How does a helical binder hold a surface where long, positively charged side chains sit beside small alanines and a few larger hydrophobic groups? This site on the CSON006172 protein from Culicoides posed that problem to an 86-residue minibinder. All structures and outcomes described here were computed from models of the interface, and none was measured.

Target sequence: MASLTPDQITGIVESWKIPAKDIFGSGEYILYQYFKRYPNNQLYFDKFRGVPLDDLKGKAMFRAHASRILNRFSATVDCLQLEGGLEEIQDLWRVVGESHSKHKVTRQAFQELKIVVMDILSDVCSLTEDQKNAWSILFDYCYDSAYQTLGDN

Starting binder: GIDESKFTPEQLAYIREMERDIEDLPEDFDLEEAEARAAELRAAGGSAETRKKLHDVELDIDDYLEDNAALVALYDHDVEEMLAAN

Structure prediction before any mutation:
């Protein structure tokens, strides 16, 4: 269960505003860096499988699909501010686990996305160590729910 | 719909790419067939196997609808950004 303090929740909410200003640009950048660092994970994306990564950059479908990542995190961050929001986050991420289980996405692929997103957030938002810890706690809370439905992939 | 005189040739090429992506999305997924399949599974009733099949179809429909919504949102966003820049 997440053990975030009110100050840590505020830090997450305020830092997320920066990438959320441009969900298409931020989503594209995150997904591009994810595939660049972890090329094998591109195989999980039917529309992008077999396409050279630099041919995806700037393409409308790539930018649109990548924005769904940003929307998922925005929905999560919005729930943090709500009474009963932690239960809503669990439900959201159980659905995420189910959809990714269908495509046989591994827990390793989830952890590799966390690495990429944490690096980008830290740099773009100039996160303090406490803010990095808060984001890591949130990721672990989300991922614990996703793993319930993802299975043993 | 758009006033083409307000855009550069490069901008128009990108707009046409977005329009094609929206139009071609059904090529990878037949929404009408999937919705009919879901309706059939709902009518068949509640075995665990039927409920799993229905859920899998619903996930496919949701994935399609989310990509479609993302493409439409991108179109509106990028057209507005181009107009503001011109």
């Amino acid at each position: 269960m997440a053990s975030l303090t009110p100050d840590q929740i505020t830090g997450i909410v305020e830092s997320w505003k920066i990438p959320a200003k441009d969900i298409f640009g931020s989503g594209e950048y995150i997904l591009y860096q994810y595939f660049k660092r972890y090329p094998n994970n591109q195989l999980y994306f039917d529309k992008f499988r077999g396409v050279p990564l630099d041919d995806l950059k700037g393409k409308a479908m790539f930018r649109a699909h990548a924005s769904r990542i940003l929307n998922r995190f925005s929905a999560t961050v919005d729930c943090l501010q709500l009474e009963g929001g932690l239960e809503e986050i669990q439900d959201l991420w159980r659905v995420v686990g189910e959809s990714h289980s269908k495509h046989k996405v591994t827990r390793q692929a989830f952890q590799e996305l966390k690495i990429v997103v944490m690096d980008i957030l830290s740099d773009v938002c100039s996160l303090t160590e406490d803010q990095k810890n808060a984001w890591s706690i949130l990721f672990d809370y989300c991922y614990d729910s996703a793993y319930q439905t993802l299975g043993d992939n | 719909g758009i006033d083409e005189s307000k855009f550069t040739p490069e901008q128009l090429a990108y707009i046409r790419e977005m329009e094609r992506d929206i139009e071609d999305l059904p090529e990878d997924f037949d929404l009408e067939e999937a919705e009919a399949r879901a309706a059939e599974l709902r009518a068949a009733g509640g075995s665990a196997e039927t409920r799993k099949k229905l859920h899998d179809v619903e996930l496919d429909i949701d994935d399609y609808l989310e990509d479609n919504a993302a493409l439409v949102a991108l179109y509106d966003h990028d057209v507005e950004e181009m107009l503001a820049a011109n």

The binder met the target with helices 1 and 3. In helix 1, Y14, E17, M18 and D21 lay along the target's K59 to R63 stretch. Helix 3 presented acidic side chains to the target's lysine and arginine residues, and nonpolar ones around target F24, M61 and A64. Each variant was built on, and compared with, the best design so far, which I call the baseline.

The first variant combined E to Q at position 17, D to W at position 21 and H to F at position 77, and was predicted to bind far more weakly. Binder E17 and D21 had hydrogen-bonded to the backbone of target A60 and M61, while H77 rested on target F24. No reliable pose emerged. A bulky indole may have fitted poorly so near the target backbone, but that substitution was never isolated.

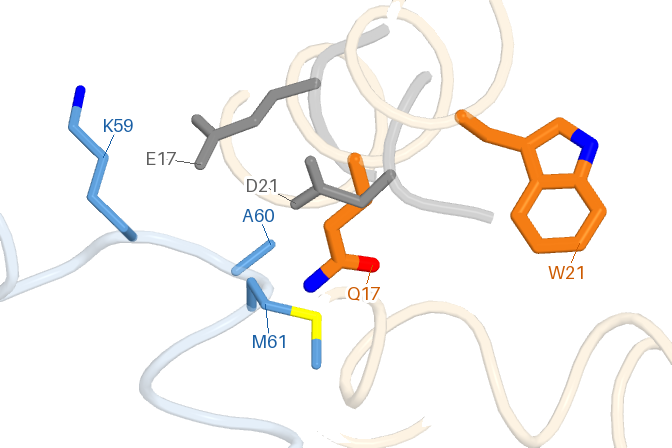
D to W at position 21 and E to Q at position 17 are overlaid on the earlier pose, with old side chains gray, new ones orange and target K59, A60 and M61 blue. Each close-up shows one of several predicted models, with close polar atoms joined by dashes; some don't hold up in repeat predictions, and the text doesn't count them.

Changing A to Y at position 73 made the design underperform badly in silico. This helix 3 alanine had only grazed target F24, and the tyrosine variant could not be placed with confidence. There may have been too little room for a ring.

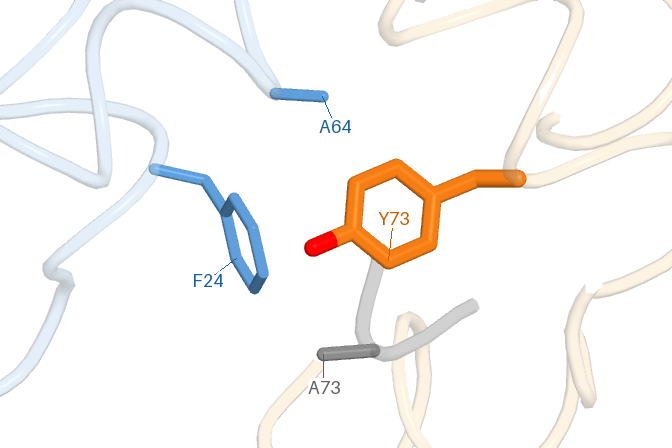
A to Y at position 73 is superimposed on the earlier pose beside target F24 and A64.

Next came D to A at position 28, L to I at position 71 and L to K at position 74, and predicted binding was much weaker. Binder D28 had paired with target K47, L71 had covered target M61 and A64, and L74 had nestled among target F24, A60, R63 and A64. The variant had no dependable binding geometry. Burying a lysine charge was a plausible cost, though all three substitutions could have contributed.

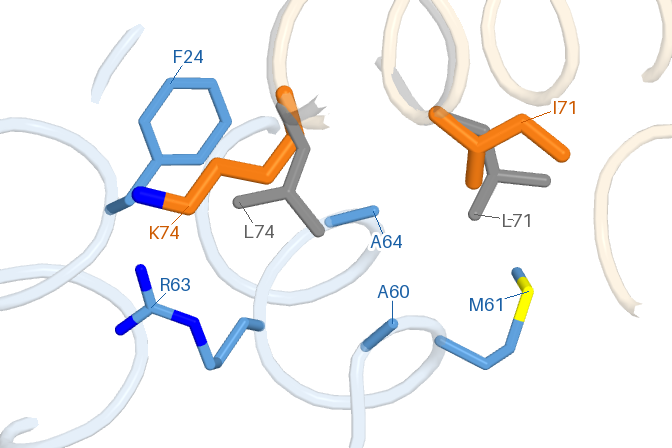
L to K at position 74 and L to I at position 71 are laid onto the earlier pose, with target F24, A60, M61, R63 and A64.

A variant carrying E to Q at position 17, D to T at position 21 and L to F at position 74 underperformed by a wide margin in silico. The phenylalanine still reached target F24, A60 and R63, but not A64. Both substituted helix 1 residues lost their hydrogen bonds to the target backbone, and binder Y14 let go of target A60 and R63. With losses on both helices, no single cause stood out.

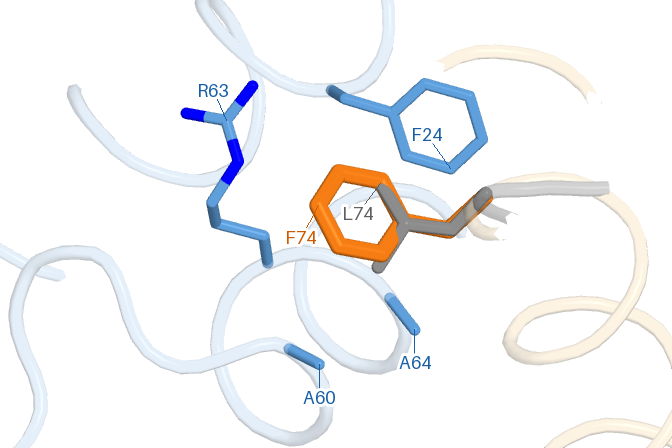
L to F at position 74 is shown among target F24, A60, R63 and A64.

On its own, L to I at position 71 gave a design predicted to bind more weakly. Isoleucine kept leucine's partners, target M61 and A64, yet binder E17 lost its hold on target K59 and A60. New contacts from binder D21 and D56 apparently did not compensate. Isoleucine branches closer to the backbone, which may have altered how the two helices sat together.

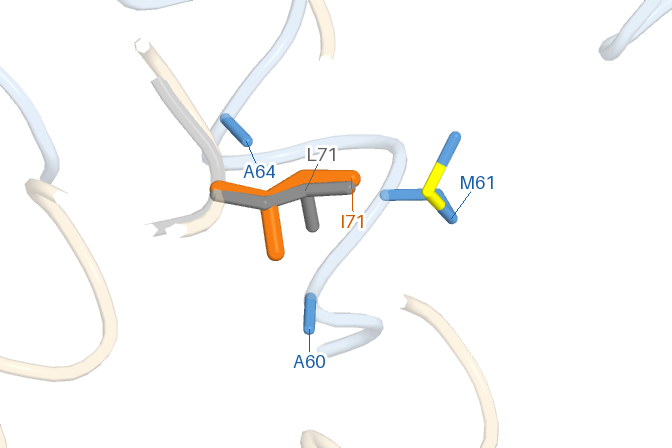
L to I at position 71 appears with target A60, M61 and A64.

The matching substitution, L to I at position 74, also underperformed in silico. The side chain stayed against target F24, R63 and A64 but no longer reached A60. Binder Y14 lost its packing on that alanine too, and E17 traded its backbone hydrogen bond there for a salt bridge to target K59. At both leucines, shape seemed to matter beyond hydrophobicity.

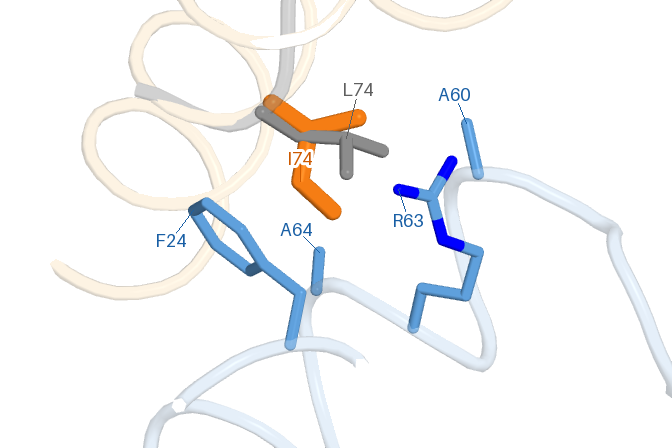
L to I at position 74 is drawn against target F24, A60, R63 and A64.

With D to T at position 28, D to E at position 60 and D to P at position 67, the binder was predicted to bind far more weakly. The aspartates' salt bridges to target K47, K102 and R68, respectively, all disappeared, as did the hydrogen bond from binder D67 to target H65. Proline merely leaned on target R68 and, lacking an amide hydrogen, probably disturbed helix 3 as well.

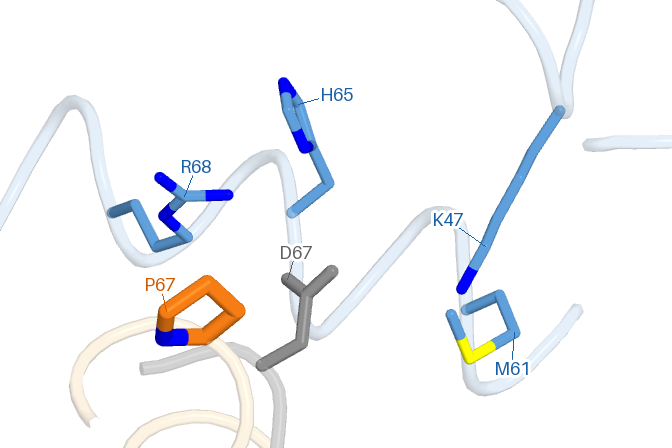
D to P at position 67 is shown with target K47, M61, H65 and R68.

The variant with D to E at position 78 outperformed the baseline in silico. Both acids formed a salt bridge to target R63. Elsewhere, binder Y14 gained a hydrogen bond to the backbone of target G58, while M18 eased off target A60. Glutamate's extra methylene may have let the charges meet with less strain. This substitution was carried forward into the new baseline.

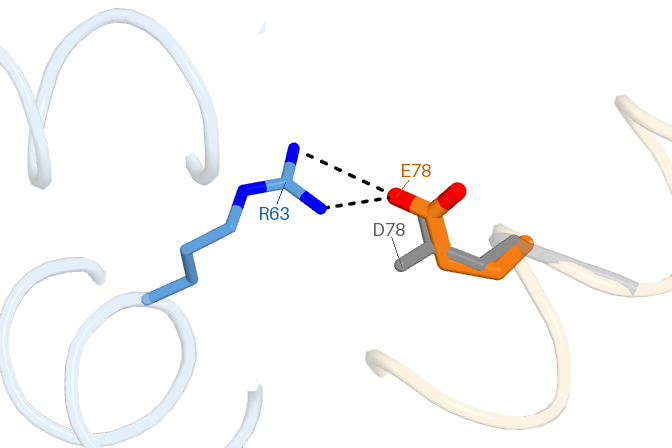
D to E at position 78 appears beside target R63.

Combining L to M at position 25, E to R at position 66 and L to A at position 74 sharply weakened predicted binding. Position 25 remained marginal to the interface, and the charge reversal removed salt bridges to target R68 and R72. Alanine touched target F24 and A64 but fell short of A60 and R63, from which binder Y14 also withdrew. An underfilled hydrophobic patch was one likely contributor.

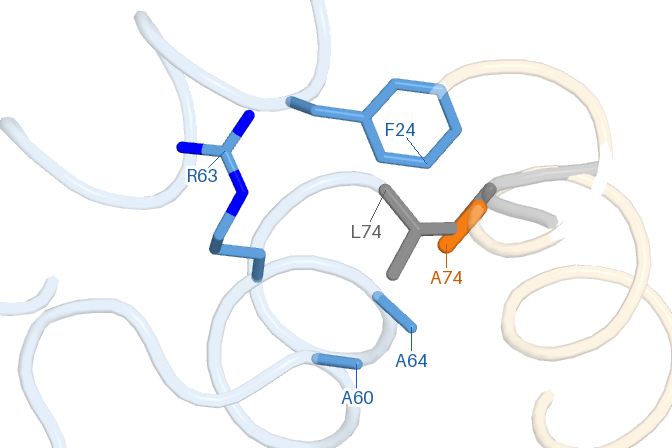
L to A at position 74 is displayed with target F24, A60, R63 and A64.

Substituting L to W at position 59 produced a variant that underperformed in silico. Leucine had lain against target E98, whereas tryptophan spread over target V95, S99 and K102, and binder D67 stopped packing on target R68. The larger ring reached new partners, but perhaps nudged helix 3 out of a better position.

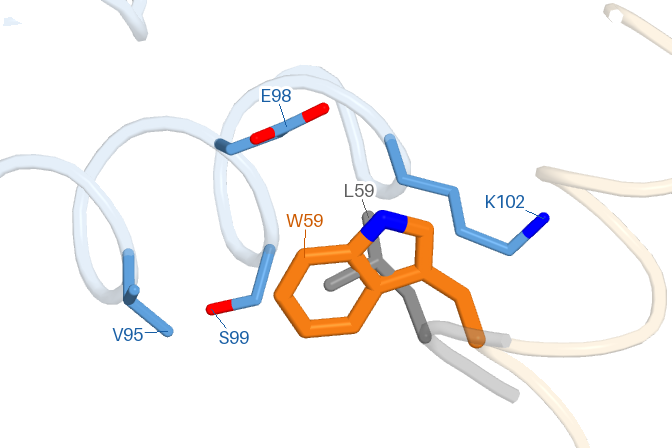
L to W at position 59 is shown near target V95, E98, S99 and K102.

After D to S at position 56, the design was predicted to bind much more weakly. The aspartate, in helix 3, had only brushed target K102, yet the serine variant gave no trustworthy pose. The contacts did not explain an effect this large.

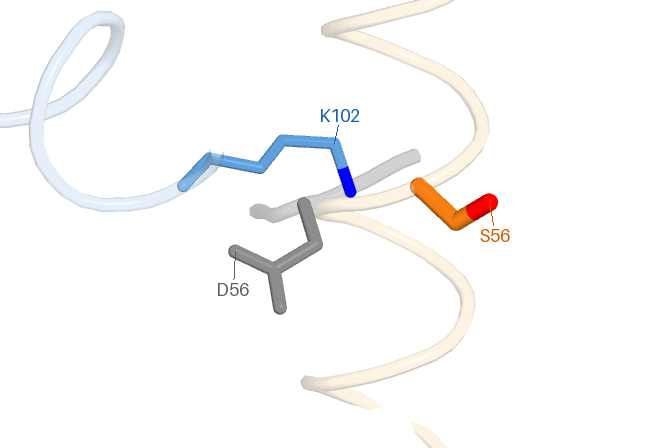
D to S at position 56 is overlaid on the earlier pose next to target K102.

Another variant joined A to Q at position 43, D to R at position 76 and H to F at position 77, and it roughly matched the baseline in silico. Positions 43 and 76 made no lasting contact before or after. Phenylalanine rested on target F24 as histidine had, suggesting that either ring served. None of these substitutions was kept.

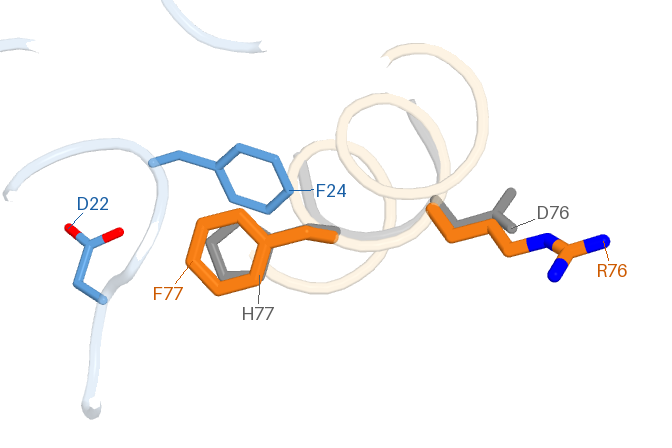
H to F at position 77 and D to R at position 76 are drawn with target D22 and F24.

Together, E to K at position 27, H to R at position 55 and L to R at position 65 gave a design predicted to bind more tightly. Binder H55 had packed against and hydrogen-bonded to target E98, and arginine made a salt bridge instead. Positions 27 and 65 stayed clear of the target. The new ion pair was the most visible explanation, since arginine is more reliably charged than histidine, but it was not tested alone. All three substitutions joined E78 in the baseline.

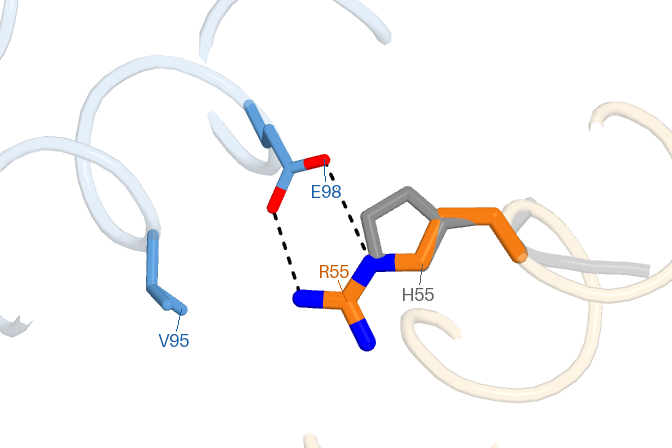
H to R at position 55 appears with target V95 and E98.

Taken alone, E to R at position 66 left predicted binding about unchanged and was not adopted. The salt bridges to target R68 and R72 vanished, while packing on R68 remained. Exposed ion pairs often earn little because water competes for them, and binder D63 and D67 still paired with target R68. This made position 66 a less likely culprit in the earlier variant that also shortened binder L74.

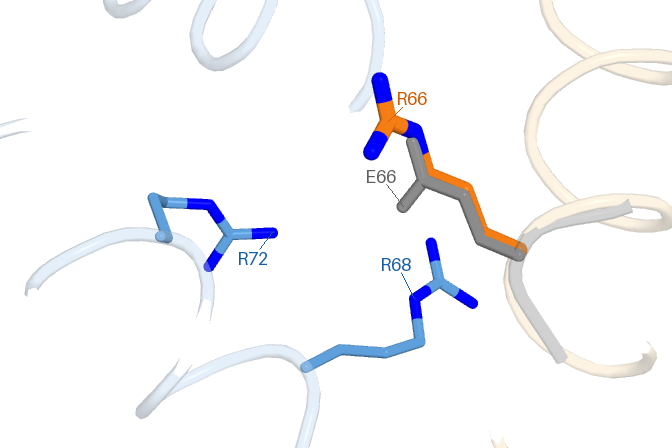
E to R at position 66 is shown beside target R68 and R72.

A variant with A to V at position 70 performed on a par with the baseline in silico. Valine kept alanine's contact with target A64 and added R68, but binder D67 lost its packing on target M61 and R68, while binder D21 picked up M61. Gains and losses may have cancelled, and alanine stayed.

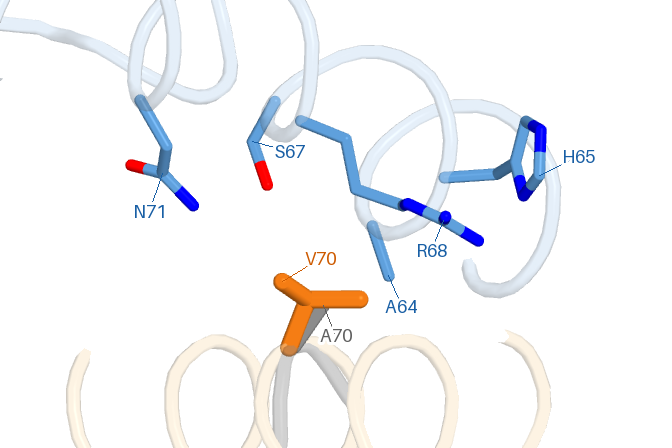
A to V at position 70 is drawn among target A64, H65, S67, R68 and N71.

The combination of M to A at position 18, A to L at position 70 and L to A at position 71 underperformed heavily in silico. Position 18 still only skimmed target A60, and the new leucine reached target A64 and R68. Binder A71, however, lost target M61 and scarcely met A64, while Y14 detached from target G58, A60 and R63. Added bulk at position 70 apparently could not replace what was removed next door, though the effects were not separated.

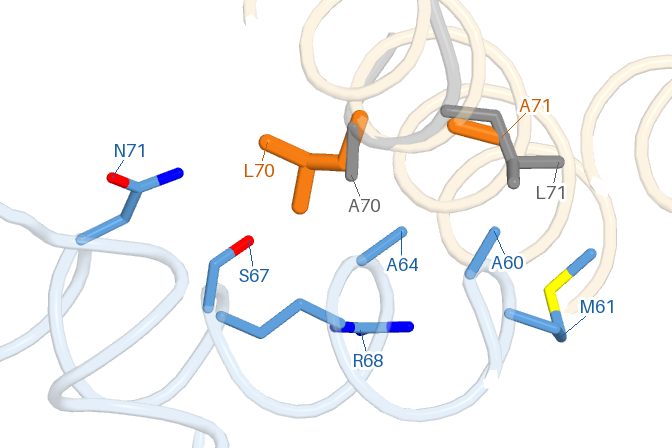
A to L at position 70 and L to A at position 71 appear with target A60, M61, A64, S67, R68 and N71.

Weaker binding was predicted for M to F at position 18. Phenylalanine pressed on target A60, which methionine had hardly touched, but binder Y14 lost its own packing there and its hydrogen bonds to target G58 and R63. The ring seemed to have gained its contact by displacing a more useful neighbour one helical turn away.

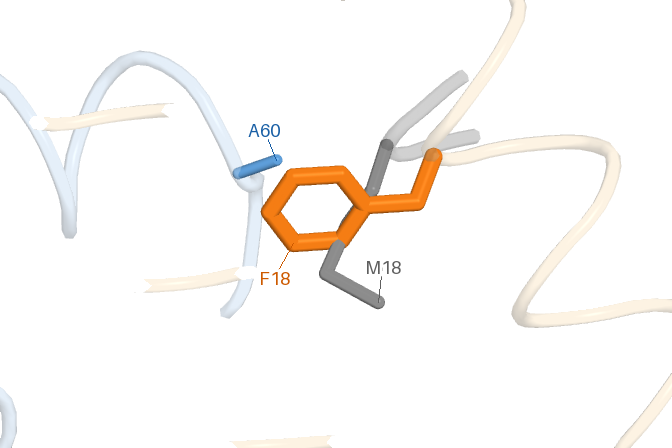
M to F at position 18 is shown next to target A60.

By itself, A to L at position 70 underperformed the baseline in silico. Like valine, leucine contacted target A64 and R68 and cost binder D67 its packing on R68. It also cost binder L74 its contact with target A64, although binder D63 gained a backbone hydrogen bond to target R68. The position seemed to have room for valine but not comfortably for leucine.

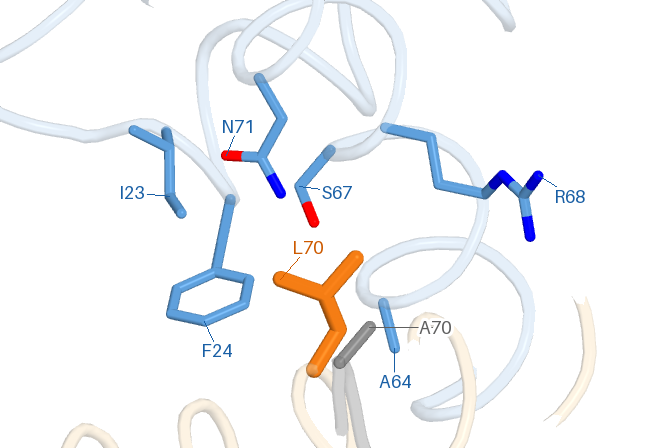
A to L at position 70 is displayed with target I23, F24, A64, S67, R68 and N71.

With H to K at position 77, the design was predicted to bind about as tightly as the baseline, which was retained. Lysine preserved the packing on target F24 and added a salt bridge to target D22. It also brought its charge near target R63, and binder L74 slipped off target A64, which may have offset the gain.

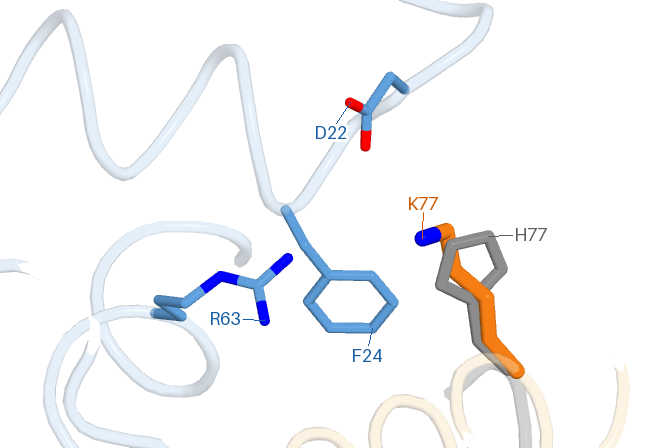
H to K at position 77 is drawn with target D22, F24 and R63.

The best design overall therefore carried E to K at position 27, H to R at position 55, L to R at position 65 and D to E at position 78. It was predicted to bind far more tightly than the starting binder, with a confidently modelled interface.

Final binder: GIDESKFTPEQLAYIREMERDIEDLPKDFDLEEAEARAAELRAAGGSAETRKKLRDVELDIDDYREDNAALVALYDHEVEEMLAAN

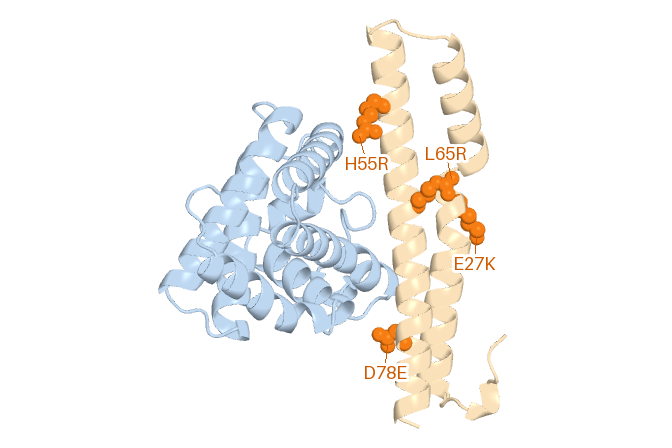
The whole final complex is shown with the target pale blue, the binder pale orange and the side chains that differ from the start as orange spheres.

For this target, the predictions favored a closely fitted hydrophobic centre: leucines at binder positions 71 and 74 over target F24, A60, M61 and A64, with a small residue at position 70. Alongside it, binder Y14, E17 and D21 supplied hydrogen bonds to the target backbone, and their loss often accompanied weaker predicted binding. Around that centre, the models favored complementary charges: binder E78 for target R63, D63 and D67 for target R68, D60 for target K102 and probably R55 for target E98. Binder positions 66 and 77 were tolerant of the replacements tried.

The predictions argued against reshaping either central leucine, adding large side chains at binder positions 18, 59, 70 or 73, and replacing D56 with serine. From combined variants only, they also cautioned against shrinking those leucines, putting a charge at position 74 and placing proline within helix 3.